Changing a nanobody against ribonuclease VapC

The target was ribonuclease VapC from Alphaproteobacteria.

Target sequence: MILLDTNVLIALVGGRELRAQARDAIRAATPAGAVLVSAASAWEIGLLATRTGRTAGMFLPDGRRWFADALQLPGIREVPFTAGIALDAAYLPGLLHRDPSDRWLIATARVLQVPLLTRDRAILAYADTGHVTAIAA

Starting nanobody, numbered sequentially along the chain: QVQLQESGGGLVQAGGSLRLSCAASGTIFIANDMGWYRQAPGKERELVAGINVFGSTKYADSVKSRFTISRDNAKNTVYLQMNSLKPEDTAVYYCAAPFFIGEPPQYWGQGTQVTVSS

Folding the sequences together gives this model.
């Protein structure tokens, strides 16, 4: 099983190129329905979808329908944001200045004991401290 | 690697129609988000129409109701039907993938010229 961060989910669905190791991990997890997506990503997509300006209409026809359709893709399964995950996000070792969504995704990966696929250099650097497994995408 | 091949451009009189095609090949997953952009001389590239993997579409206001984007996922091909063409539609038309409003596309075709005469 693997967990996608929000940007990797968007890239996967839209067909942006991913690094080979991330593509291979997704391909391996797909037959078992083990490409996991957090409810935290639904929140982030909702925020992005309601912005105006250059990103208006980023998710067609809207953020709700787009996310629902993304969850119907082969191999993708939603995972809930639980109290246990929320507490782990609040008490993460060594990372006090992280964006809340990043903390929620890291905590989800930790509690589920799965790799987090991410393009975020700060998350990758945090993973080097041994508190979460991350795969560069 | 993704390769995009446009076809269907040409010269047409005002009020006429053209149909552009864009075939995608290479190391892509079938049914990527795809879009059509155009660039007139001395102007910046602008989005004309986009279609996502789920079939939802977006159009520039200037072409809405006159242009229709569609796709054939079996062929990895996207089409732009352009009706009621105006001289203002004269531009090089580029196919691009992925179509994404908040970021530039990763891959571009070589472009196909559309010229609309009075």

Every structure here, and every gain, loss or lack of change in binding, was computed rather than measured.

The first step made two changes in the binder's CDR1, A31L and D33N, and computed binding went down sharply. A31 had no steady contact, while D33 lay against the target's G14 and shared a backbone-to-backbone hydrogen bond with it. The variant could not be placed reliably on the target, so neither change could be singled out. The starting design remained the running best.

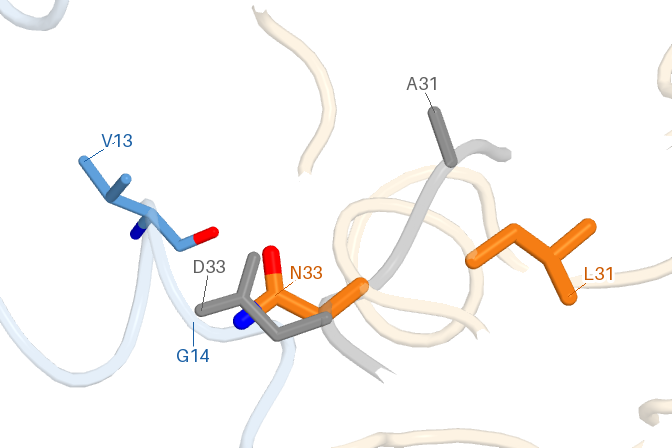
A31L and D33N near the target's V13 and G14, with old side chains gray, new ones orange and target residues blue. These views use one predicted model apiece and draw its polar contacts as dashes; the description keeps to bonds found in a majority of the models.

Next came F29Y, also in CDR1, which was predicted to be beneficial. The phenylalanine had no lasting hold on the target. The tyrosine rested against the target's L12 and L73 and hydrogen-bonded to the backbone of P74. Its binder neighbors joined in, I28 meeting L18 and R23, and I30 meeting P74. The added hydroxyl probably anchored the ring at the edge of this hydrophobic patch. This became the running best.

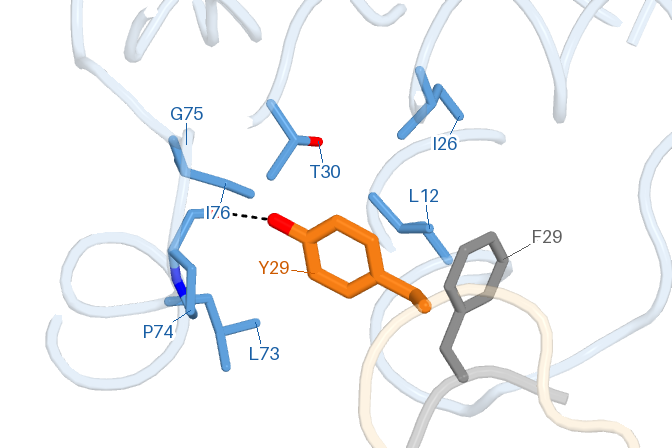
F29Y with target residues including L12, L73 and P74, the old binder laid onto the new pose.

F99V and E103Q, both in CDR3, gave a much poorer predicted binder. F99 had leaned on the target's L60, and E103 had formed a salt bridge with R16. In the variant the nanobody sat differently: V99 only grazed R16, and Q103 made a backbone hydrogen bond with M58. Losing either the large ring or the negative charge could have caused the shift. Both changes were dropped.

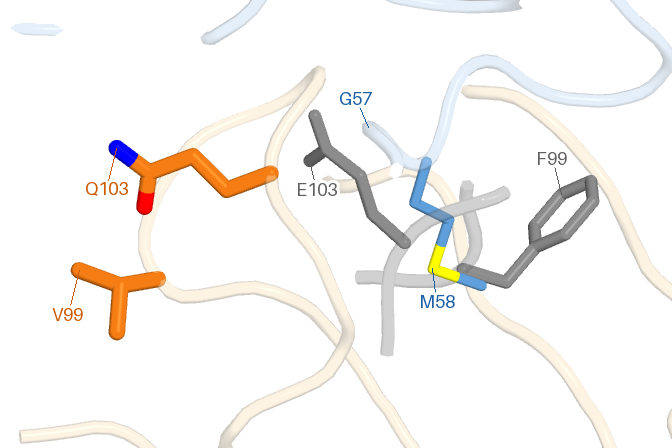
F99V and E103Q beside the target's G57 and M58, the old binder laid onto the new pose.

Another CDR3 pair, F99L and P104E, was predicted to be strongly deleterious. Besides F99's contact with the target's L60, it involved P104, whose backbone hydrogen-bonded to R16. No trustworthy pose emerged. Both replacements of F99 had removed its aromatic ring, and losing proline may have loosened the loop, but these paired changes could not separate the causes.

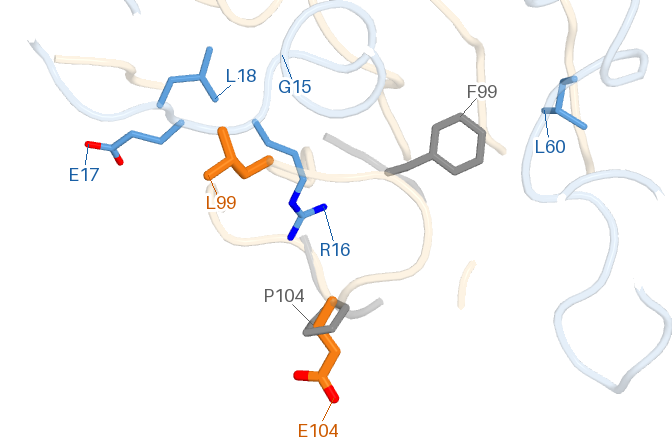
F99L and P104E with the target's G15 to L18 and L60, the variant laid onto the earlier pose.

With Q106D alone, computed binding fell steeply. This CDR3 glutamine had lain along the target's R16 and E17 and hydrogen-bonded to the backbone of E17. The variant's placement was uncertain, but aspartate is shorter, lacks the amide's hydrogen-bond donor and would bring a negative charge close to a glutamate. Q106 stayed.

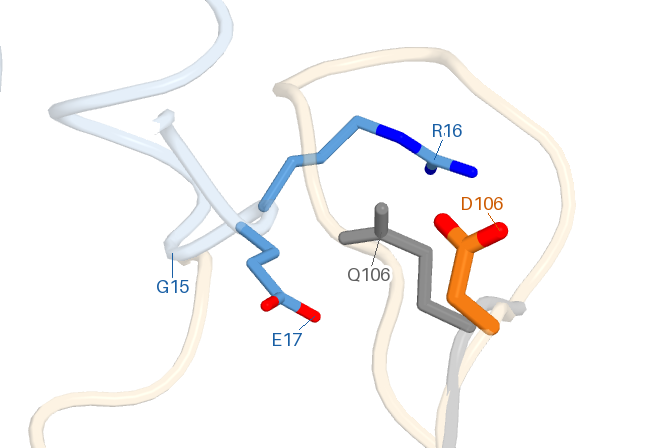
Q106D near the target's G15, R16 and E17, the variant laid onto the earlier pose.

I101L with P104S, again in CDR3, made a poorer predicted binder. I101 had sat against the target's G57, whereas leucine merely brushed M58. Serine kept the backbone hydrogen bond to R16. Over in CDR1, I28 lost the target's L18, I30 lost P74, and N32 lost a hydrogen bond to the backbone of G15. A change in CDR3 shape may therefore have been felt across the interface. Neither change was kept.

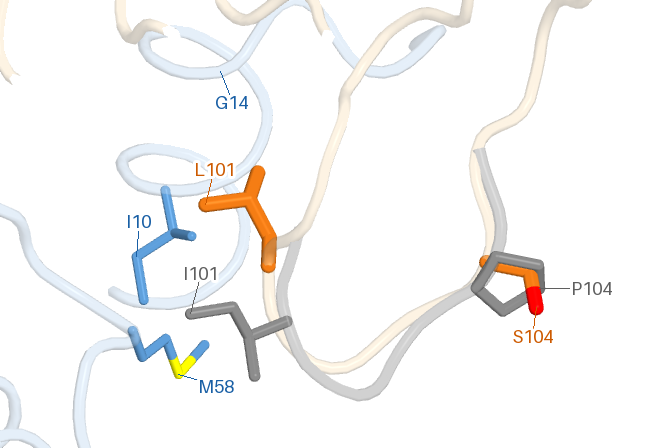
I101L and P104S with the target's I10, G14 and M58, the old binder laid onto the new pose.

The following step, S56D in CDR2, sent computed binding far down. Serine had nestled against L60, in a loop of the target, and with aspartate the complex had no dependable arrangement. A likely reason was the cost of pressing a charged group, which prefers water, against a leucine. The running best was unchanged.

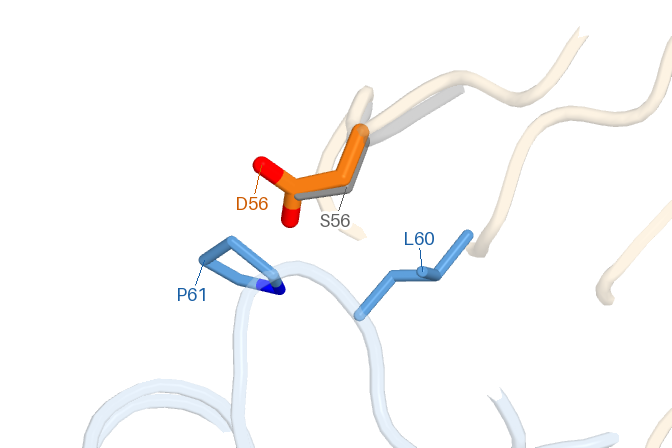
S56D beside the target's L60 and P61.

Combining I28V in CDR1 with Y107W in CDR3 produced a better predicted binder. The smaller valine kept its contact with the target's R23 but no longer reached L18. Y107 had hydrogen-bonded to E17, whereas tryptophan lay against both R16 and E17, plausibly covering their aliphatic stems with its broader ring. The binder's N32 lost its hydrogen bond to G15. This step did not show how the credit divided, and both changes entered the running best.

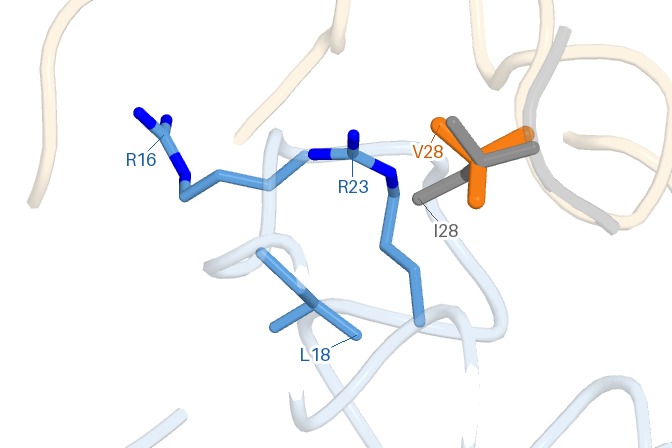
I28V with the target's R16, L18 and R23.

D33E in CDR1 together with I101F in CDR3 was predicted to be highly deleterious. D33 had fitted against the target's G14, and I101 against G57 and M58. The variant found no convincing position. Both new side chains were larger and faced glycines, where surfaces can approach closely, so crowding at either site was plausible. The pair was discarded.

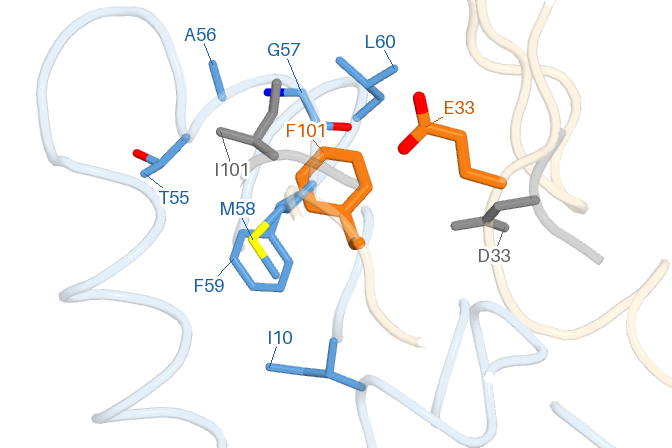
D33E and I101F with the target's I10 and T55 to L60, the variant laid onto the earlier pose.

Computed binding also dropped heavily with N52D and T57S in CDR2. N52 had hydrogen-bonded to the backbone of the target's L60, a residue that T57 scarcely reached. The new pose was unreliable. Aspartate has asparagine's shape but cannot donate a hydrogen bond from its side chain, which made it the likelier cause, though unproven. Neither change was retained.

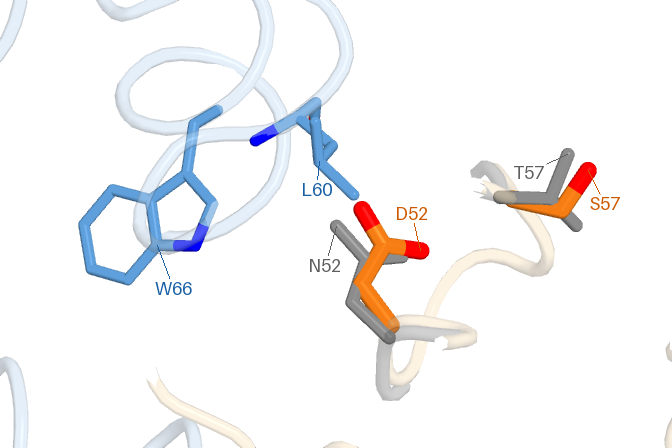
N52D and T57S near the target's L60 and W66, the variant laid onto the earlier pose.

Then D33N in CDR1 was paired with S56F in CDR2, and computed binding went up. N33 preserved both the contact and the backbone hydrogen bond with the target's G14. Where serine had touched only L60, phenylalanine spread over L60, P61 and R65. In CDR3, I101 lost the target's M58, and P104 and Q106 lost their contacts with R16.

The wider contact suggested that F56 supplied the gain, and a nonpolar ring suiting this spot fitted the earlier loss with aspartate, though S56F was not tried alone. Seeing N33 tolerated also cast suspicion on A31L in the first step, albeit in a different background. Both changes joined the running best.

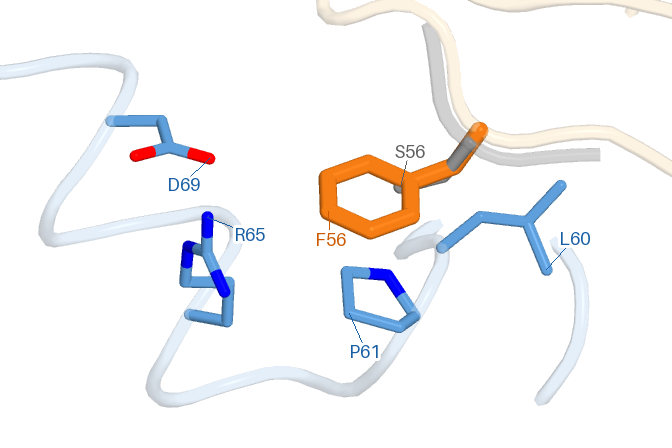
S56F with the target's L60, P61, R65 and D69.

N52V, by itself, yielded a far poorer predicted binder. Valine's side chain could not make the hydrogen bond that this CDR2 asparagine had formed with the backbone of the target's L60, and the binder no longer settled into a clear pose. Here the loss could be assigned to position 52, and the asparagine stayed.

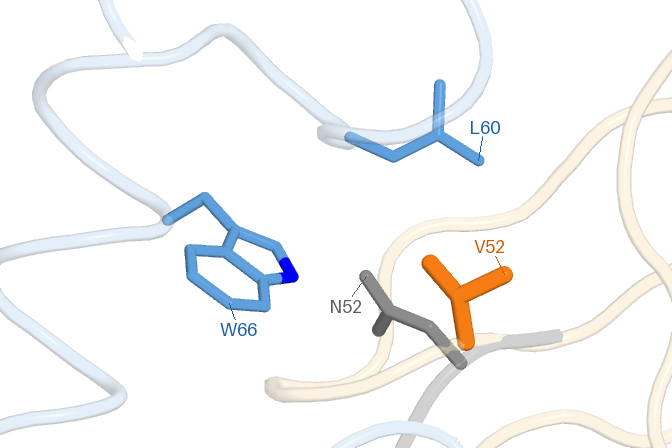
N52V near the target's L60 and W66, the variant laid onto the earlier pose.

The CDR2 changes N52L and F54Y were predicted to be severely deleterious. Leucine again removed the amide that bonded to the target's L60. F54 had been tucked among V13, W66, D69, A70 and L73, a largely hydrophobic site where a hydroxyl might fit badly. With no credible pose, and position 52 already known to be sensitive, the tyrosine's own effect remained open. Both were set aside.

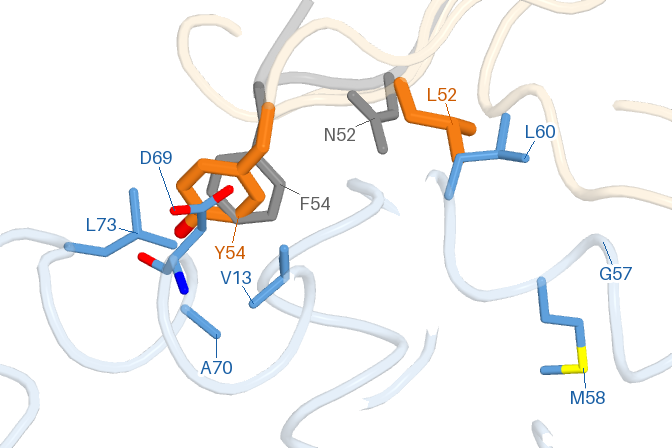
N52L and F54Y with target residues including V13, L60, A70 and L73, the variant laid onto the earlier pose.

Under N33S in CDR1 and N52F in CDR2, computed binding plunged. These asparagines had hydrogen-bonded to the target's backbone at G14 and L60, respectively, and the variant's docking was unresolved. Serine could in principle keep a bond made through the backbone. Every replacement of N52, charged, aliphatic or aromatic, had accompanied a large loss, suggesting that its amide mattered. The running best stood.

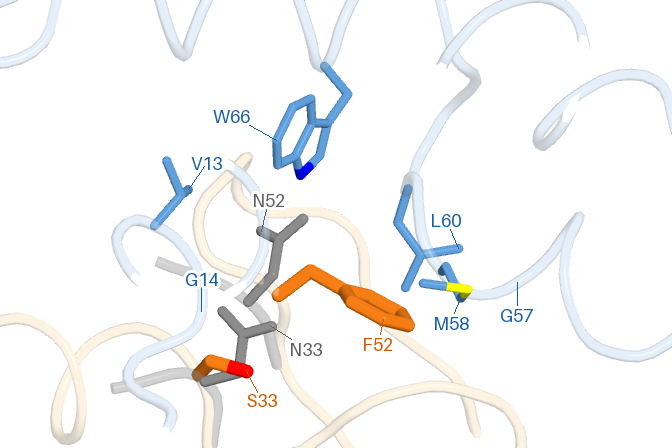
N33S and N52F with target residues including G14, L60 and W66, the variant laid onto the earlier pose.

Reversing an earlier CDR3 change with W107Y gave a much poorer predicted binder. Tyrosine touched the target's E17, as tryptophan had, and even regained the hydrogen bond, so the local contacts did not explain the loss. CDR1, however, rearranged. V28 left the target's R23, and Y29 abandoned L73 and P74 for G15 and the backbones of R16 and L18. Tryptophan seemed to help hold CDR1 in place, at least with valine at 28, and it was kept.

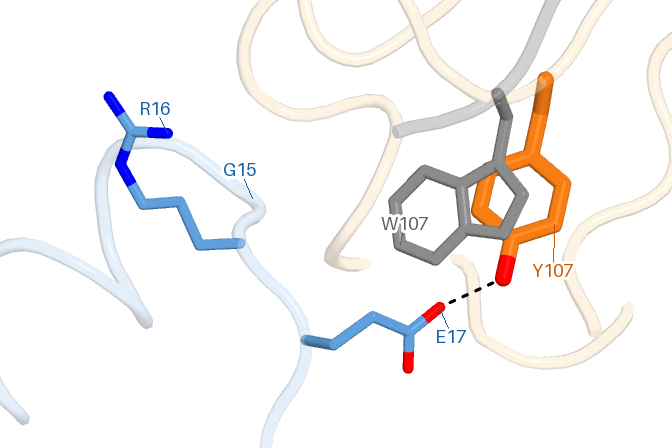
W107Y with the target's G15, R16 and E17.

The best design overall carried I28V, F29Y, D33N, S56F and Y107W. It was a far better predicted binder than the start, with a confidently modelled interface.

Final sequence: QVQLQESGGGLVQAGGSLRLSCAASGTVYIANNMGWYRQAPGKERELVAGINVFGFTKYADSVKSRFTISRDNAKNTVYLQMNSLKPEDTAVYYCAAPFFIGEPPQWWGQGTQVTVSS

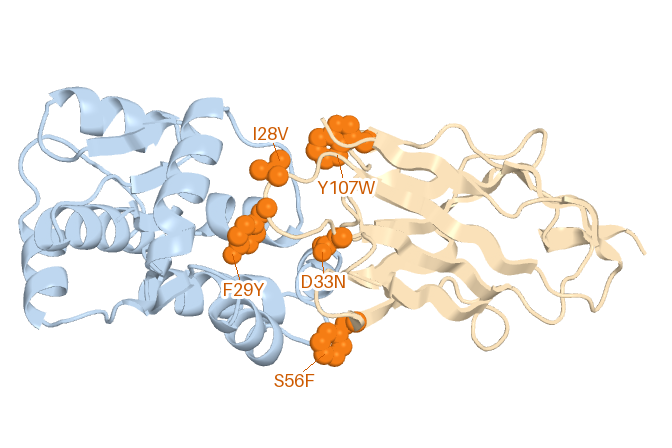
The final complex, target pale blue and binder pale orange, with side chains that differ from the start as orange spheres.

For this target, the predictions favored aromatic rings on its hydrophobic patches: the binder's Y29 against L12 and L73 with a hydrogen bond to P74, F54 among V13, W66, A70 and L73, and F56 over L60 and P61. They favored amides that reach the target's backbone, N52 at L60 and Q106 at E17, along with W107 beside E17. The best design also held N33 against G14, I101 against G57 and E103 in a salt bridge with R16, though these positions were varied only in pairs.

The clearest things to avoid were replacing N52, putting aspartate at 56 or 106, and returning 107 to tyrosine in this background. More tentatively, the predictions favored leaving A31, F99 and P104 alone and avoiding extra bulk at 33 and 101.